The site on this bacterial GIY-YIG domain-containing protein posed a problem of mixed chemistry: a binder had to cover aliphatic strand residues while accommodating the polar and charged groups of the helices and loops around them. A series of antibody Fv variants was ranked against it. All structures were computed rather than measured, so every effect on binding is a prediction.

Target sequence: MFFTYILKSVKDNKLYIGYTSDLRKRLKEHNSGLVKSTRPRKPLILVYYEAYASKQDAVKREHNLKLQAKALSQLKNRIKSSLEA

Starting Fv: VH: QVQLVQSGAEVKKPGASVKVSCKASGYTSKYYLINWMRQAPGQGLEWMGWILLANGKTTYADKFQGRVTFTLDTSISTAYMELSRLRSDDTAVYYCARSRGFPGLGILDYWGQGTLVTVSS VL: DVVMTQSPLSLPVTLGQPASISCRSSQSLLNFQGLNSLHWYLQKPGQSPQLLIYLGSYRFSGVPDRFSGSGSGTDFTLKISRVEAEDVGVYYCMQAIQEPYTFGQGTKLEIK

In silico complex, binder last:
């Protein structure tokens, strides 16, 4: 399975959108400071993920959430409770 | 700024009940929990449970199950803790503190000032 | 229940000197997200507890950088690099990996 995921930084309350084939390992990498882009933003918490059988579908979804304001906005409306806690 | 303000000290007899209030002011969100703790004189801290502000869902530590009730009045941003069938060993300072409801990491970031409850015959 | 054990329980310190407090849990506090569900509180005389360090090593807003937390799993340490008079009080560690949340016995820090 391949995953498109969203983290929220406890430090800055802003989101991070990513892709991985191993969600548990990747979360640990983020919070261990092994991911350069999120290192100054620790700790990060998982607030949403989607699972795909195809790597290509997970990567496409990641790009769409990063680049298309409408895609992200629609998702935010669906997971409002998870984002606002 | 976030503040949790608790009701004043209470003196009770064994067998009675006490109800302590905790009013939240400043930033509040229905996605937060209000946790309750107590501290007997000269002793450490003991967690009693929490209530979710969004819907009033509660969790009670097993030790207090059946004697404690958490409630809300959302119109005045106030949580309540009621402890019944009081015993002398319920004498303690009672604290409220908030945490996030999701993800539940149990970080008690802001605390009320405490409410002394004295149970004596 | 998860048992939290602090040492020392009493900690007299000379002003300006470092202090170190140990906290050990009866089981791992590392959660599925790779975060340690361990928090440190200070209760100053006559006051309610206040959050110092959350998730093992992160300073809460407004906490001076002379406070630091380290450790993972079952062994955690709170350090004060240079003790000031305002640091007097009782320090508690608390686990939140599972309910009921449990506190250590407390470490009373005093100026000698």

The prefixes H: and L: mark the antibody's heavy and light chains, and target residues have no prefix. Numbering is sequential along each chain. The parent is the best design at each step.

## Mutant 1

L:Q33→L and L:Y54→R were made together. The glutamine had touched I45 and L46 and hydrogen-bonded to the L46 backbone; the tyrosine had covered V10 and P43. By the model's reckoning, this variant was a far weaker binder than the parent. No reliable binding geometry emerged, and neither change could be singled out.

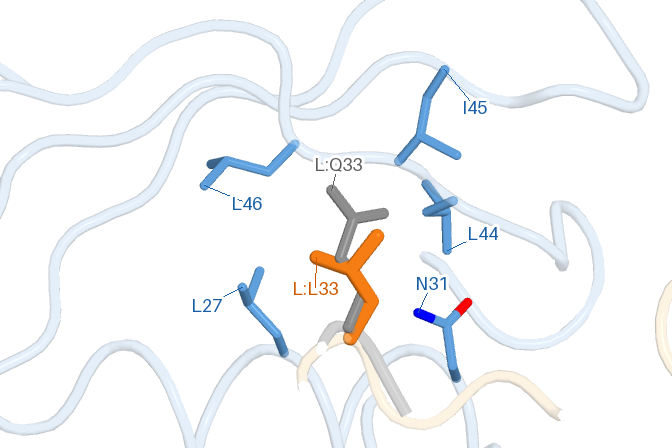
L:Q33→L near I45 and L46, with the old side chain gray, the new one orange and target residues blue. The close-ups each come from a single predicted structure, whose polar contacts are dashed; the text goes by what most predictions agree on, which may be fewer bonds.

## Mutant 2

L:L35→E replaced a leucine that rested against N31. The mutant was expected to bind far less avidly than the parent. Its placement on the target was uncertain, although the cost of partly burying a carboxylate offers a plausible explanation.

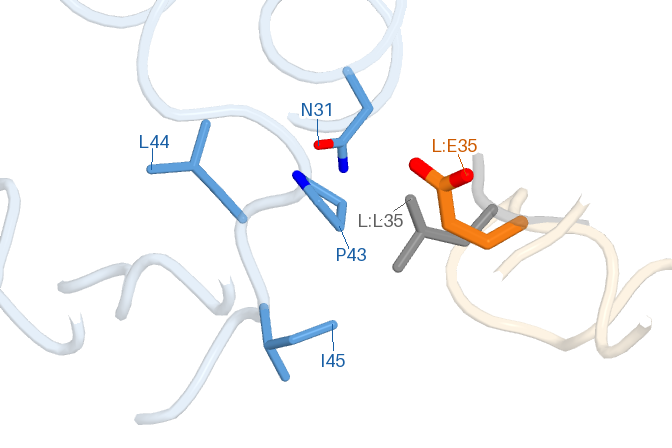
L:L35→E near N31, P43 and L44.

## Mutant 3

H:P103→L altered a CDR-H3 proline lying against I45. Benchmarked against the parent, the variant ranked about equally for predicted binding and was not kept. Leucine also touched I45, suggesting that either nonpolar residue served.

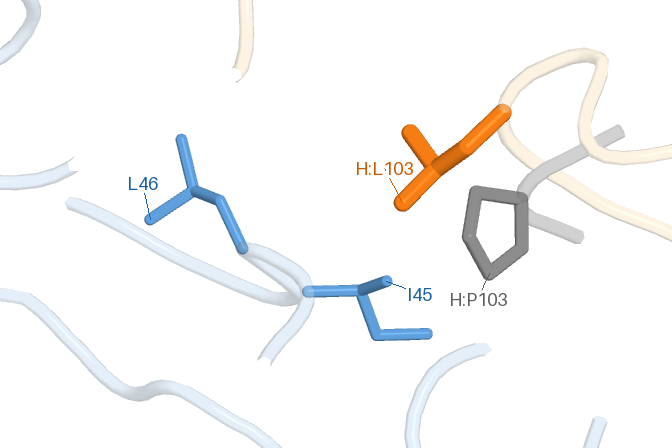
H:P103→L beside I45 and L46.

## Mutant 4

H:P103→F and L:Q33→R replaced two neighbors of I45, the glutamine also being bonded to L46. The model judged this variant a weaker binder than the parent. H:F103 reached I45 and V47, and H:F102 gained A85, but L:R33 only grazed the strand. The added packing apparently could not offset the arginine.

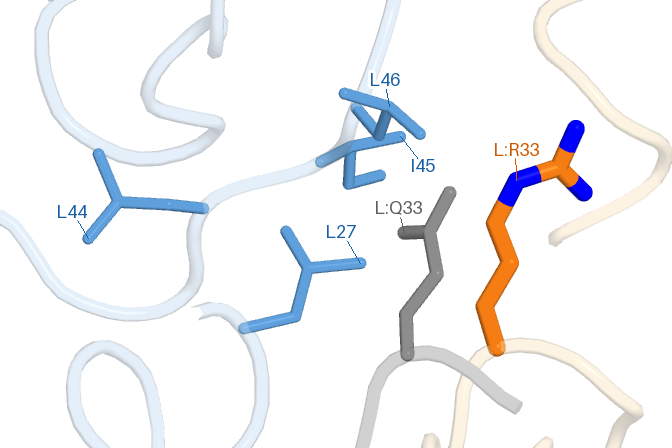
L:Q33→R, one of the paired changes, near I45 and L46.

## Mutant 5

L:Q33→R alone replaced the glutamine at I45 and L46. The mutant was predicted to bind far less avidly than the parent. It could not be placed reliably; perhaps a long cation was unwelcome near the basic R24 and K28. H:F103 may have softened this penalty in the preceding mutant.

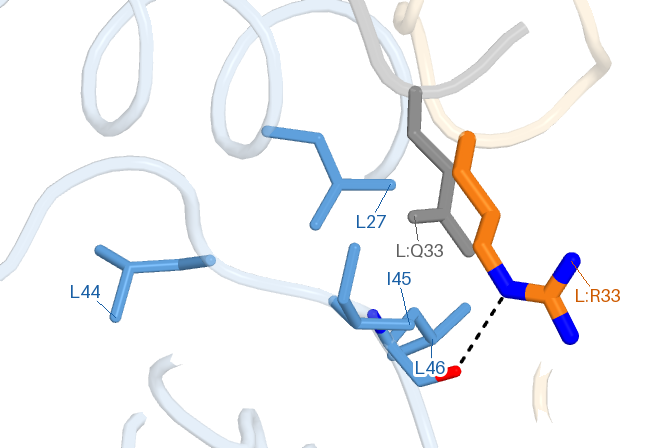
L:Q33→R among L27, L44, I45 and L46.

## Mutant 6

L:Y54→R alone removed the framework ring covering V10 and P43. Set against the parent, the variant ranked lower for predicted binding. Arginine scarcely reached V10, and H:R100 lost its hydrogen bond to N13, although L:F32 gained L27. A charged group probably suited this nonpolar patch poorly.

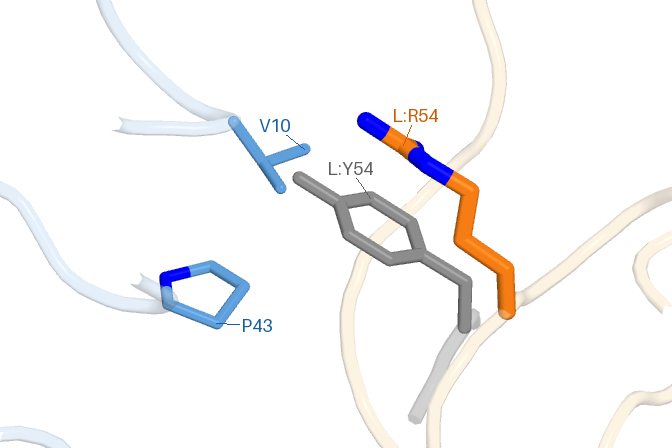
L:Y54→R beside V10 and P43.

## Mutant 7

H:F102→Q replaced a ring touching V47 and S82, while L:Q33→W replaced the glutamine at I45 and L46. By the model's reckoning, the variant was about as good a binder as the parent, which was retained. H:Q102 met I45 and bonded to the A85 backbone, L:W33 preserved the strand contacts and added L27, and H:R100 engaged V10. These gains may merely have balanced the lost phenylalanine packing.

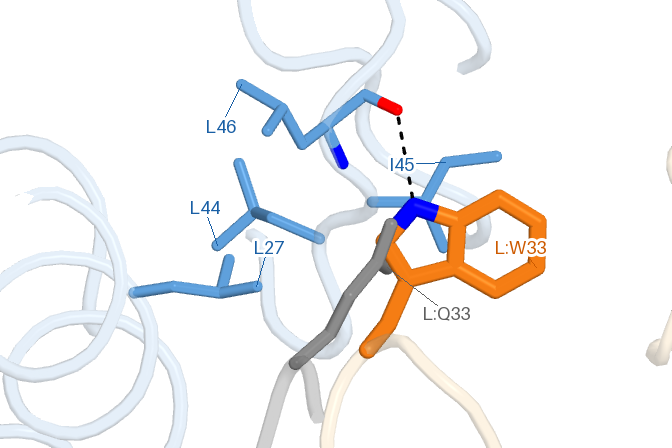
L:Q33→W among L27, I45 and L46.

## Mutant 8

L:Y54→I put a branched aliphatic residue where tyrosine had covered V10 and P43. The mutant was expected to bind less avidly than the parent. Isoleucine only brushed V10, and the bond between H:R100 and N13 again disappeared. Hydrophobicity alone seemed insufficient without the ring's reach.

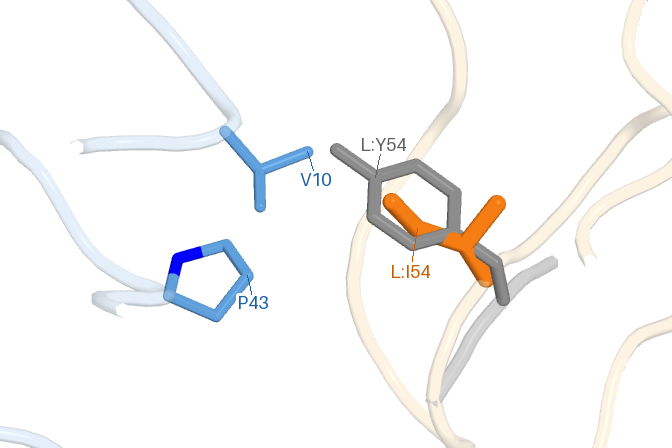
L:Y54→I beside V10 and P43.

## Mutant 9

H:F102→H and L:L35→N replaced two nonpolar residues, the first touching V47 and S82, the second N31. Compared with the parent, the variant ranked higher for predicted binding, and both changes were carried forward. Histidine lay against I45 and A85 and hydrogen-bonded to the backbone of S82 and A85. Asparagine kept N31 and bonded to the L44 backbone. Pairing with exposed main-chain groups probably helped, though the two contributions were not separated.

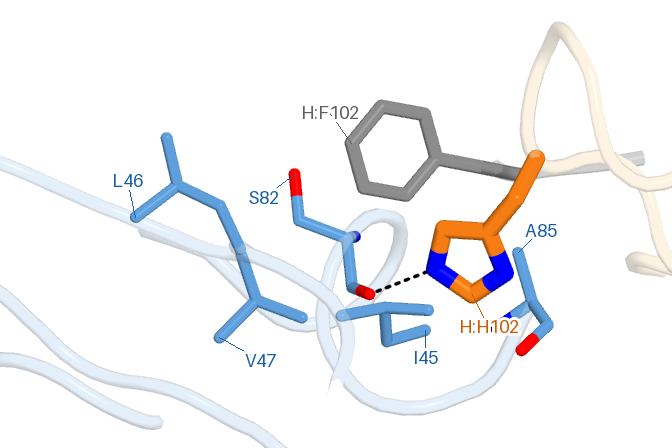
H:F102→H near I45, V47, S82 and A85.

## Mutant 10

H:Y31→K accompanied H:R100→I. Tyrosine had covered S81, E84 and A85; arginine had bonded to the A85 backbone while sitting near the like-charged K8. In the model, this variant was a far weaker binder than the parent. Lysine bonded to the E84 backbone but missed S81, isoleucine merely touched A85, and H:H102 lost its S82 bond. Any relief of repulsion was apparently outweighed.

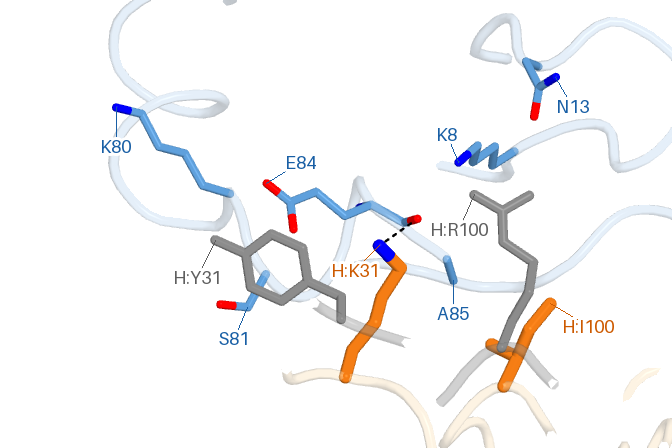
H:Y31→K and H:R100→I near K8, S81, E84 and A85.

## Mutant 11

H:G101→S added a small side chain where glycine had hardly reached A85. The mutant was predicted to bind more avidly than the parent and succeeded it. Serine made no closer contact, but H:H102 switched its backbone bond from S82 to L46, and H:Y31 left A85. The benefit was probably indirect, through the shape of CDR-H3.

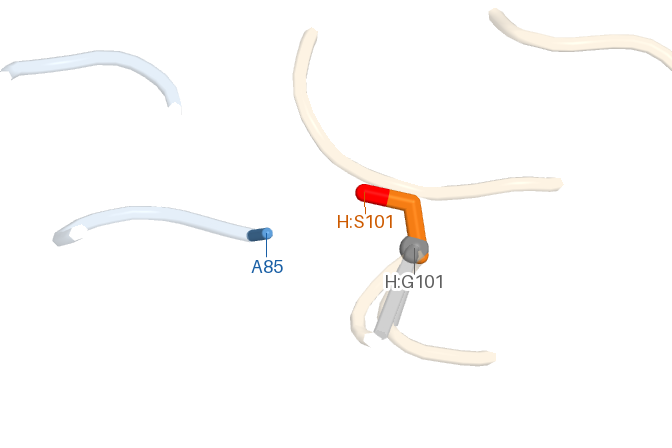
H:G101→S near A85.

## Mutant 12

H:Y31→R and H:L105→R replaced the tyrosine on S81 and E84 and the leucine on I45. Benchmarked against the parent, the variant ranked far lower for predicted binding. H:R31 only grazed E84, H:R105 found no lasting partner, and H:H102 lost both I45 and L46. A charge beside I45 may have unsettled the loop, but either change could have been responsible.

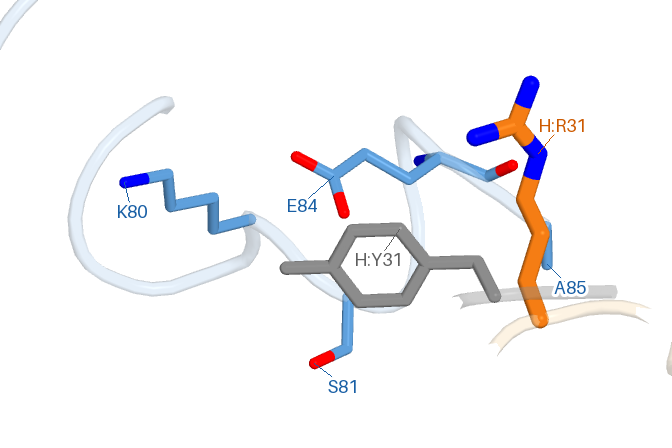
H:Y31→R near S81, E84 and A85.

## Mutant 13

H:H102→V removed the imidazole that touched I45 and A85 and bonded to the L46 backbone. By the model's reckoning, the variant was a far weaker binder than the parent. Valine retained only A85, presumably because its short side chain could neither span the gap to I45 nor form a hydrogen bond.

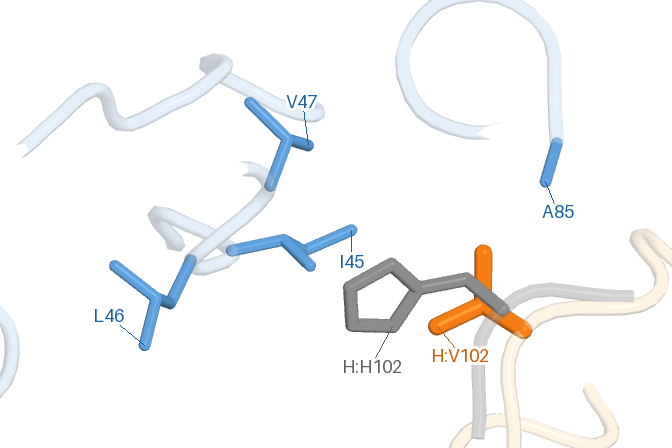
H:H102→V near I45, L46 and A85.

## Mutant 14

L:G34→R replaced a glycine in faint contact with K28 and N31. The mutant was expected to bind far less avidly than the parent. Arginine pressed against K28, bringing two positive charges together, and L:N35 lost N31. Repulsion and crowding were the likely causes.

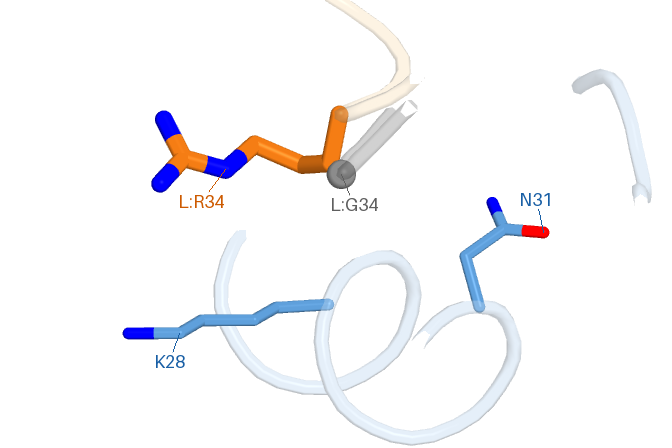
L:G34→R beside K28 and N31.

## Mutant 15

H:H102→Q and L:N35→L replaced residues bonded to the backbone of L46 and L44, respectively. Set against the parent, the variant ranked lower for predicted binding. Glutamine still touched I45 and A85, and leucine met N31 and P43, but both bonds vanished, as did one between the L:Q33 backbone and N31. Packing seemed a poor substitute for these polar links.

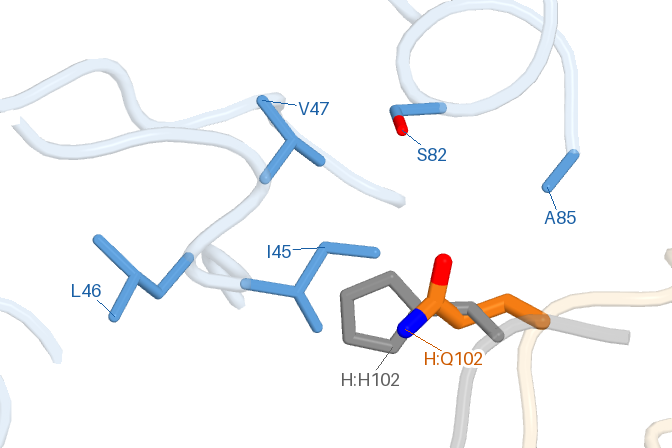
H:H102→Q near I45, L46 and A85.

## Mutant 16

L:Q33→G removed the side chain that lay on I45 and L46 and bonded to the L46 backbone. The model judged the variant a stronger binder than the parent, and the change was kept. Glycine gave up those contacts but retained its own backbone bond to N31. Meanwhile L:L30 gained K28, L:F32 gained L23, and H:R100 bonded to the E84 backbone. A smaller, more flexible residue may have let CDR-L1 settle against the helix.

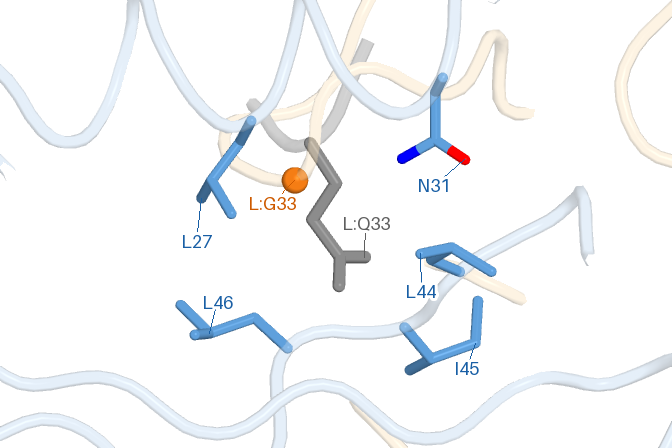
L:Q33→G near L27, N31, I45 and L46.

## The resulting design

The best design carried H:G101→S, H:F102→H, L:Q33→G and L:L35→N. It ranked far above the start for predicted binding, and its interface was modeled with confidence.

Final Fv: VH: QVQLVQSGAEVKKPGASVKVSCKASGYTSKYYLINWMRQAPGQGLEWMGWILLANGKTTYADKFQGRVTFTLDTSISTAYMELSRLRSDDTAVYYCARSRSHPGLGILDYWGQGTLVTVSS VL: DVVMTQSPLSLPVTLGQPASISCRSSQSLLNFGGNNSLHWYLQKPGQSPQLLIYLGSYRFSGVPDRFSGSGSGTDFTLKISRVEAEDVGVYYCMQAIQEPYTFGQGTKLEIK

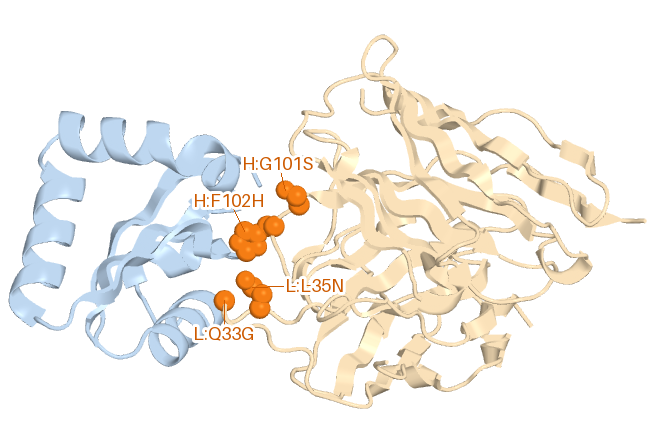
The final complex, with the target pale blue, the binder pale orange and side chains that differ from the start as orange spheres.

The predictions favored a binder that covered I45 while hydrogen-bonding to the backbone on either side. Histidine at H:102 served L46, asparagine at L:35 served L44, and leucine at H:105 supplied nonpolar cover. Small residues were preferred next to contact positions: serine at H:101, and glycine at L:33, beside the L:F32 ring that spanned L23, R24, L27 and L46. At the rim, tyrosine at L:54 outranked both alternatives, and H:Y31 and H:R100 held the target's C-terminal end, although they were changed only in double mutants.

The predictions disfavored valine at H:102 and, most consistently, added charge. Arginine at L:33, L:34 or L:54 and glutamate at L:35 each lowered predicted binding on its own.